The surface covered by this nanobody was a mostly helical face of a DinB-like domain-containing protein from Mucilaginibacter, where a hydrophobic patch lay among acidic side chains.

Target sequence: MIQSSLTHRLKDQHRAITPIIIKLNDRQIQQHVIRGKWSIHEHIAHLAKYQPVFIDRVRKILLMDNPEFEKYSAEDDDGFEIYCAFTTYELLKKISTDREVIYNLVTKLSPDKLDRKGSHPQYGKLDILEWTEFFLLHEAHHLFAIFQLTHSII

Starting nanobody: QVQLVESGGGMVQPGGSLRLSCAASGFGESKENSHWVRRAPGKGPEWVSTIDVKYGEFSYADSVEGRFTISRDNAKNTLYLQMNSLKPEDTALYYCAKNPSKKKKQRNTYWGQGTQVTVSS

A model of the two together, with the target as the first chain:
């Protein structure tokens, strides 16, 4: 049985984006407030593109015996640049759609599947629940960055 | 005037193949990265593949890698997507797109009108 805290966060944590940005217009969401740093829009695009990356990692863990993954970098990901060209609305819709896939993928696994592992280049061998916690923590990091940016916009 | 026109879509059974084309006009010598993007009914957009203008390097979404191949014919100013081992999940409206390299600060993305691919029994 997967802990209820993890399943609730997996189902709903991404929905925090909307209330964080609700008072901003599109120009403010796309603004580069801090030189050399991502805009709110780019953080949202990154979260949207990272979901397919996580889906692929989980599927490989289910298919292969302890696959080894490379470190992910949005700056090296051609898909990230295309996601940045989508509207914020399109990105939020994509996040919701892919989250449903992720939620079903993880929560419907039998217990023996949850023990399967994949290797992170920095954190070593992680099982699917640990990978899911990492995914949620990574998302939370970017939610906090978005929050900080909303309080820096003039 | 810049224009991108896709063609080659259609209906195909699972396991089948299709080749999409994207004719580009109004671009000078190619200075743009070229991409395939798809939109499935009820889903947001999904990046499929990119060919990098500077090095001619290819990249693919994990969902299509090993099944799809991006290519181009510079003499015809045409981008291609060879799609093999098609699955119902590949059903979507497929767009080509062009934009400046990722190192440029201003990015104008040009889109075609799309070509429909339907994979069903």
């Amino acid at each position: 049985m997967i802990q209820s805290s993890l399943t609730h966060r997996l189902k709903d944590q991404h929905r925090a984006i909307t209330p964080i940005i609700i008072k901003l217009n599109d120009r403010q969401i796309q603004q580069h407030v801090i030189r050399g740093k991502w805009s709110i829009h780019e953080h949202i695009a990154h979260l949207a593109k990272y979901q397919p990356v996580f889906i692929d990692r989980v599927r490989k863990i289910l298919l292969m015996d302890n696959p080894e993954f490379e470190k992910y970098s949005a700056e090296d990901d051609d898909g990230f640049e295309i996601y940045c060209a989508f509207t914020t609305y399109e990105l939020l819709k994509k996040i919701s759609t892919d989250r449903e896939v992720i939620y079903n993928l993880v929560t419907k696994l039998s217990p023996d599947k949850l023990d399967r592992k994949g290797s992170h280049p920095q954190y070593g061998k992680l099982d699917i629940l640990e990978w899911t916690e990492f995914f949620l923590l990574h998302e939370a990091h970017h939610l906090f960055a978005i929050f900080q940016l909303t309080h820096s916009i003039i | 005037q810049v224009q991108l026109v896709e063609s080659g879509g259609g209906m195909v059974q699972p396991g089948g193949s299709l080749r999409l084309s994207c004719a580009a006009s109004g671009f000078g010598e190619s200075k743009e990265n070229s991409h395939w993007v798809r939109r499935a009914p009820g889903k947001g957009p999904e990046w499929v593949s990119t060919i990098d203008v500077k090095y001619g390097e290819f990249s693919y979404a994990d969902s299509v890698e090993g099944r799809f191949t991006i290519s181009r014919d510079n003499a015809k100013n045409t981008l291609y997507l060879q799609m093999n081992s098609l699955k119902p999940e590949d059903t979507a409206l497929y767009y080509c797109a062009k934009n400046p390299s990722k190192k440029k600060k201003q990015r104008n993305t040009y889109w075609g009108q799309g070509t429909q691919v339907t994979v069903s029994s």

Numbering runs sequentially along each chain and follows no antibody scheme. All structures and binding outcomes here were predicted by computation, and none was measured.

In the starting model, the binder's His35, Val37, Pro45, Trp47 and Trp111 covered the patch formed by target Ile82, Tyr83 and Phe86. Around it, binder Arg39, Lys102 and Arg107 made salt bridges to target Glu90, Asp78 and Glu81, respectively. Each design was built from and compared with the best one so far, called the reference, which was initially this nanobody.

## Design 1: positions 50 and 102

T50N in CDR2 with K102N in CDR3 was predicted to destabilize the complex greatly. Binder Thr50 had rested against target Asp78, while Lys102 paired with that carboxylate and touched target Glu81. The variant could not be placed reliably. Losing a positive charge beside two acids was a plausible cause, though neither replacement was tested alone.

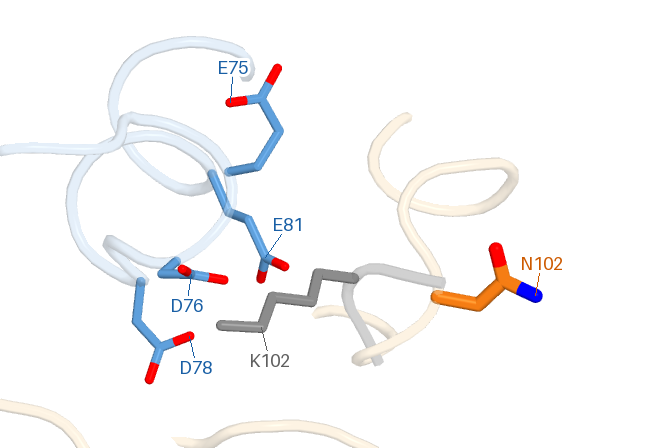
Binder K102N, with the old side chain in gray, the new one in orange, and target Glu75, Asp76, Asp78 and Glu81 in blue. In every panel, a dashed line is a polar contact in that particular model; the text follows the consensus of the predictions, so the two can differ.

## Design 2: positions 99 and 107

With N99S and R107F in CDR3, the nanobody was expected to bind about as well as the reference, which was kept. Binder Phe107 gave up the salt bridge to target Glu81 and lay against Glu81 and Cys84. Binder Asn99 had only grazed target Ile82, whereas Ser99 hydrogen-bonded to Glu81, as did binder Asn33. These bonds may have offset the lost charge pair.

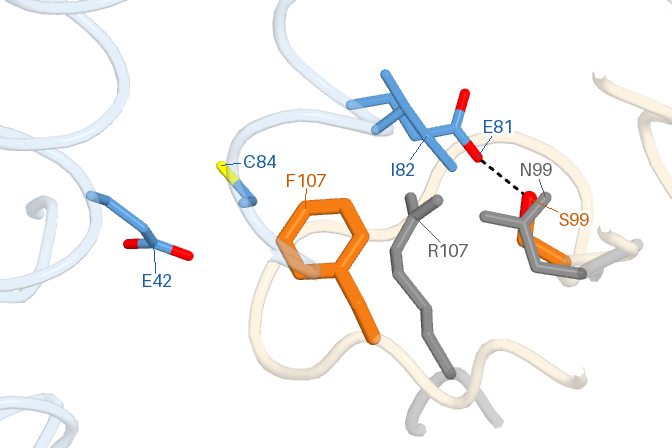
Binder R107F and N99S with target Glu42, Glu81, Ile82 and Cys84.

## Design 3: positions 103, 105 and 107

Combining K103E, K105G and R107F in CDR3 was expected to give a weaker binder. Neither lysine had held a steady contact, but binder Arg107 had paired with target Glu81. No dependable pose emerged. Removing three positive charges and adding a negative one probably suited this acidic surface poorly.

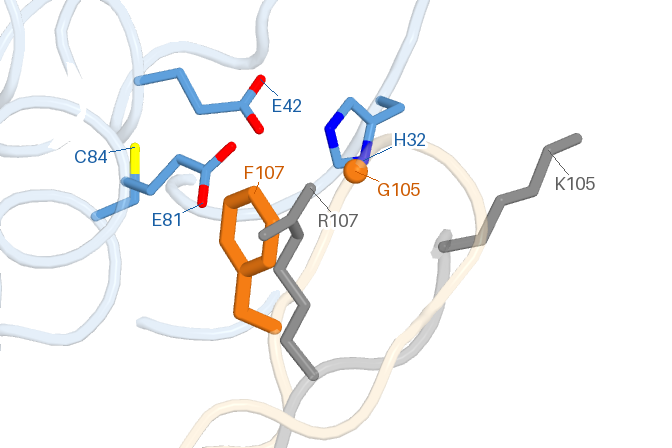
Binder R107F and K105G with target His32, Glu42, Glu81 and Cys84.

## Design 4: position 99

N99F alone was predicted to destabilize the complex severely. The binder's asparagine had just reached target Ile82, and the phenylalanine variant had no trustworthy placement. The site may lack room for a ring, despite its hydrophobic neighbor.

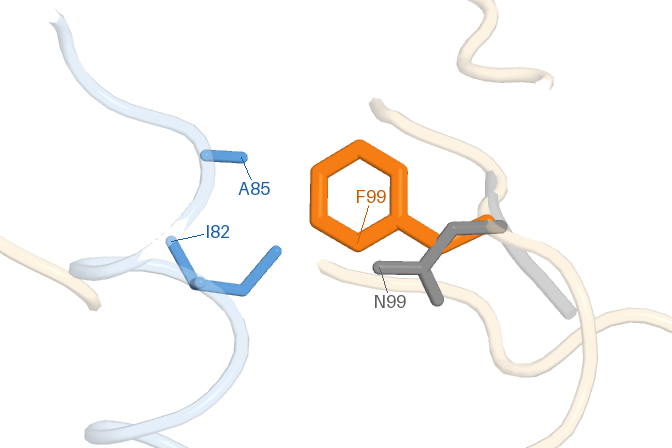
Binder N99F, laid onto the reference pose, with target Ile82 and Ala85.

## Design 5: position 107

A weaker binder was expected from R107Y. Binder Tyr107 traded the salt bridge to target Glu81 for a hydrogen bond to target Glu42 and packing against Glu42 and Cys84. Binder Asn33 and Val37 also gained contacts with target Glu81 and Ile82, respectively. These gains apparently fell short of replacing the charge pair, and unlike design 2, this one had no Ser99 to help engage Glu81.

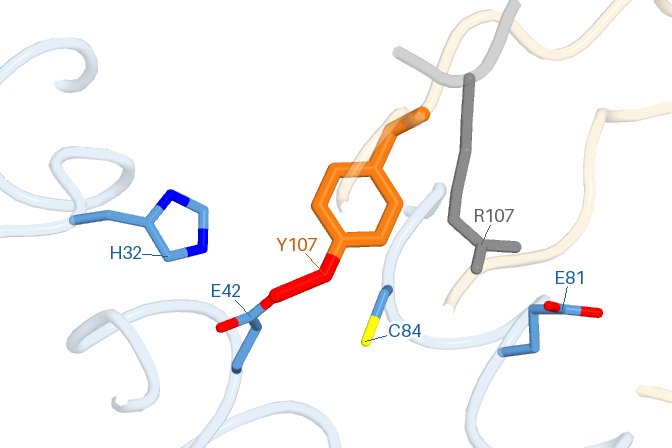
Binder R107Y with target His32, Glu42, Glu81 and Cys84.

## Design 6: position 109

The CDR3 replacement T109W was predicted to destabilize the complex greatly. Binder Thr109 had sat against target Ala85, and with tryptophan the binding mode became uncertain. An indole was probably too bulky for a site that had held a small side chain.

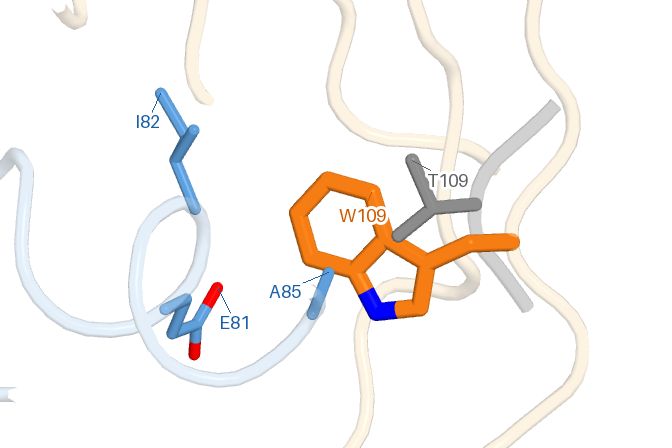
Binder T109W with target Glu81, Ile82 and Ala85.

## Design 7: positions 50, 102 and 107

Together, T50E, K102R and R107K were expected to make a much weaker binder. No reliable pose showed whether the salt bridges to target Asp78 and Glu81 survived the exchange of basic residues. Binder Glu50 would have put a carboxylate where threonine touched Asp78, so repulsion was plausible, although the three effects could not be separated.

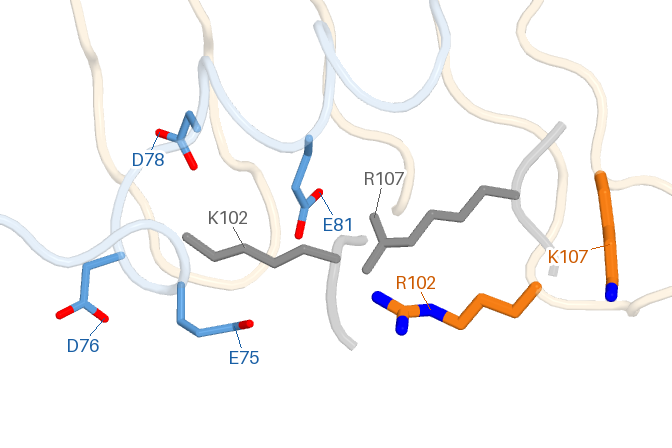
Binder K102R and R107K, laid onto the reference pose, with target Glu75, Asp76, Asp78 and Glu81.

## Design 8: positions 99, 107 and 109

A large destabilization was predicted for N99S, R107Y and T109N. The variant's contacts could not be established. It lacked the arginine that had paired with target Glu81, and the more polar binder Asn109 may have been a poor partner for the methyl group of target Ala85.

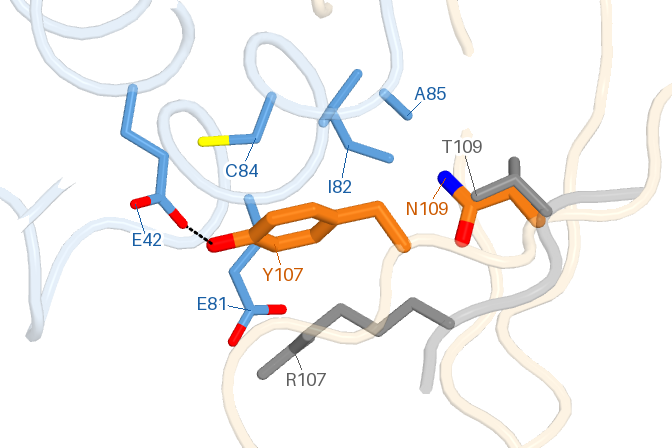
Binder R107Y and T109N with target Glu42, Glu81, Ile82, Cys84 and Ala85.

## Design 9: positions 52 and 99

D52R in CDR2 with N99S was predicted to stabilize the complex greatly, and this design became the reference. Binder Asp52 had made no steady contact, whereas Arg52 formed a salt bridge with target Asp78. Binder Ser99 had no lasting partner, and binder Lys43 lost its contact with target Thr97. Swapping an acid for a long, basic side chain near Asp78 was the likeliest explanation, though a contribution from serine could not be excluded.

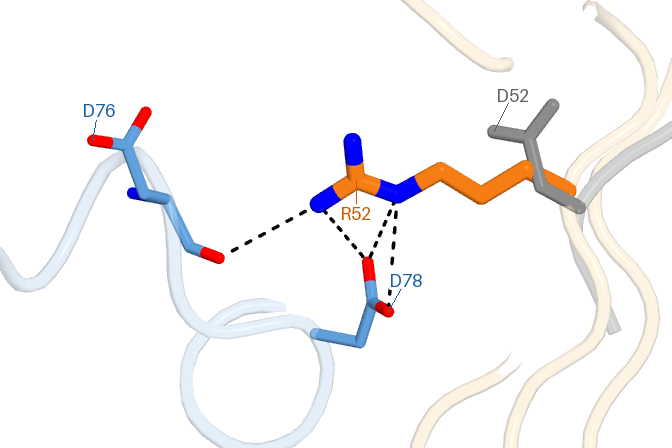
Binder D52R with target Asp76 and Asp78.

## Design 10: position 109

T109V was expected to give a stronger binder and was carried forward. Binder Val109 lay against target Ala85 just as threonine had. Valine keeps the branched shape but has a methyl in place of the hydroxyl, which presumably suited this nonpolar contact.

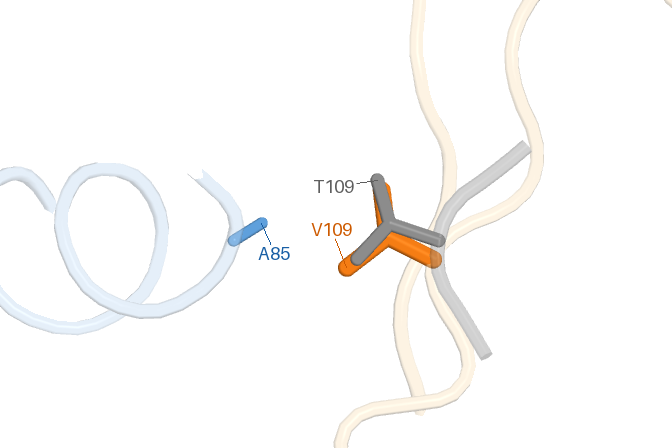
Binder T109V with target Ala85.

## Design 11: positions 32, 105 and 106

E32Y in CDR1, with K105G and Q106G in CDR3, was predicted to stabilize the complex, and all three entered the reference. Of the old residues, only Lys105 had even brushed the target, at His32, Trp38, Glu42 and Glu75, and none of the new ones held a contact. However, binder Lys103 gained a hydrogen bond to the backbone of target Glu75. The glycines may have let the loop settle differently, or removing binder Glu32 may have eased repulsion.

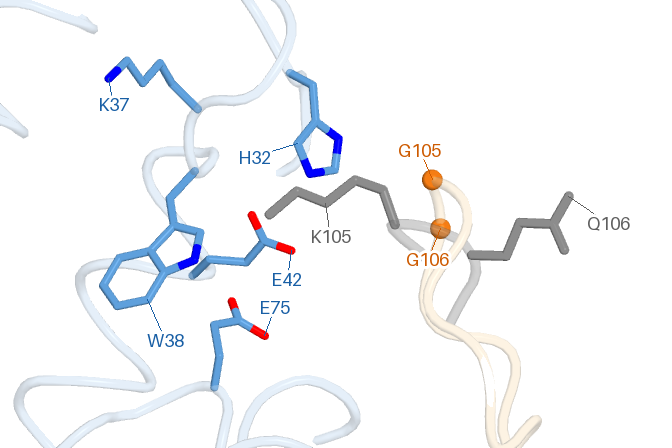
Binder K105G and Q106G with target His32, Lys37, Trp38, Glu42 and Glu75.

## Design 12: position 52

With R52K, the nanobody was expected to be a weaker binder. Binder Lys52 kept the salt bridge to target Asp78 but lacked arginine's hydrogen bond to the backbone of target Asp76. The bond from binder Lys103 to target Glu75 also disappeared. Charge alone seemed insufficient, since arginine's broad guanidinium group could serve two partners at once.

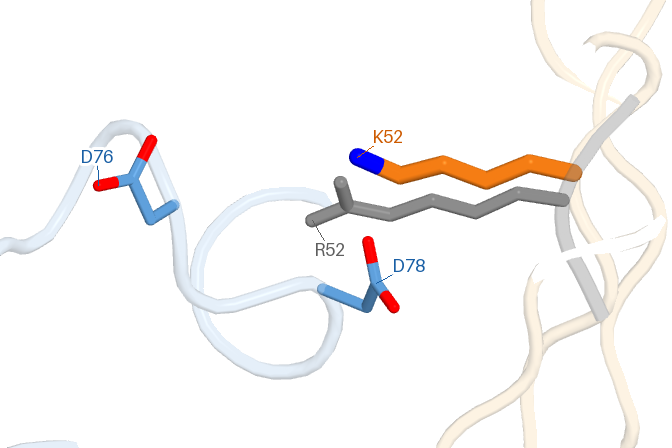
Binder R52K with target Asp76 and Asp78.

## Design 13: positions 35, 52 and 109

H35D in CDR1, combined with R52K and V109I, was predicted to destabilize the complex severely. Binder Asp35 touched target Ile82 as histidine had, Lys52 again missed the backbone of target Asp76, and Ile109 reached target Ile82 as well as Ala85. A carboxylate against a hydrophobic residue is costly to desolvate, which might explain a loss larger than that of R52K alone.

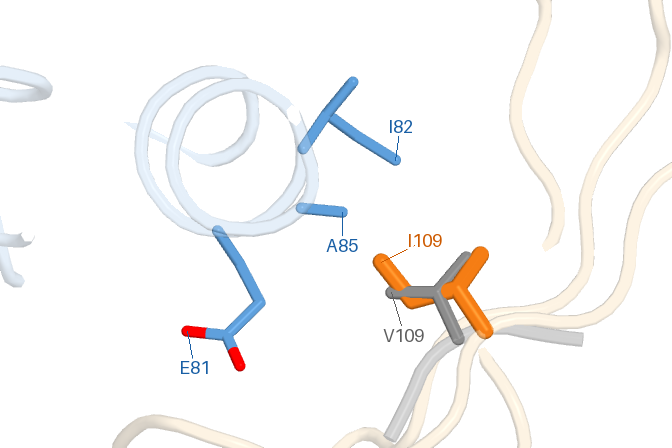
Binder V109I with target Glu81, Ile82 and Ala85.

## Design 14: position 109

On its own, V109I left predicted stability essentially unchanged, so valine stayed. Binder Ile109 only skimmed target Glu81, Ile82 and Ala85, where valine had packed against Ala85. This tolerance cast further suspicion on H35D in design 13. The backbone bond made by binder Lys103 was lost without evident cost, suggesting that the bond to target Asp76 mattered more in design 12.

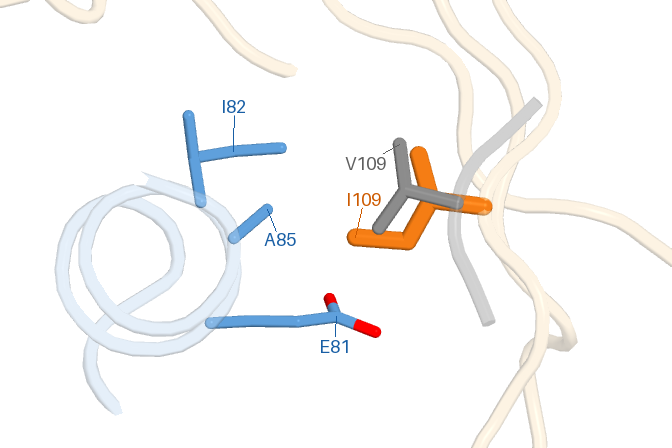
The single binder replacement V109I with target Glu81, Ile82 and Ala85.

## Design 15: position 33

N33Y in CDR1 was expected to make neither a stronger nor a weaker binder and was not adopted. Binder Asn33 had no steady partner in the reference, and Tyr33 only grazed target Asp78, apparently adding little. The bond from binder Lys103 to target Glu75 was again absent.

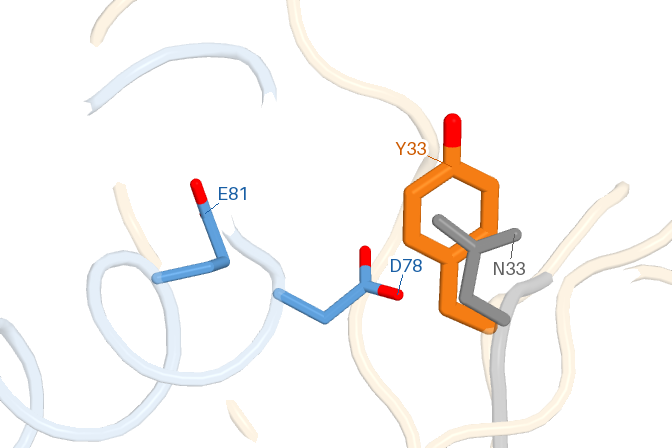
Binder N33Y with target Asp78 and Glu81.

## The resulting nanobody

Design 11 was the best overall, carrying E32Y, D52R, N99S, K105G, Q106G and T109V. Its interface was modelled with confidence, and it was expected to be a much stronger binder than the starting nanobody.

Final sequence: QVQLVESGGGMVQPGGSLRLSCAASGFGESKYNSHWVRRAPGKGPEWVSTIRVKYGEFSYADSVEGRFTISRDNAKNTLYLQMNSLKPEDTALYYCAKSPSKKKGGRNVYWGQGTQVTVSS

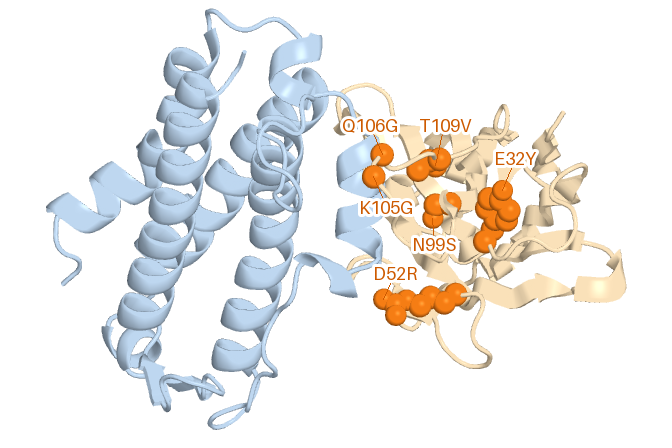
The whole final complex, with the target in pale blue, the binder in pale orange and the side chains that differ from the start as orange spheres.

## What the predictions favored

The favored binder covered target Ile82, Tyr83 and Phe86 with His35, Val37, Pro45 and Trp47, and paired Arg39 with target Glu90, although those framework positions were never varied. It surrounded target Asp78 with Thr50, Ser59 and Arg52, with arginine preferred to lysine, probably because it also reached the target backbone. Opposite target Ala85, binder position 109 did best with a modest aliphatic side chain, either valine or isoleucine.

The predictions went against large rings at binder positions 99 and 109, and against combinations that introduced acids at 35, 50 or 103. They also leaned toward keeping binder Lys102 and Arg107, though the original salt bridges of both were absent from the final interface.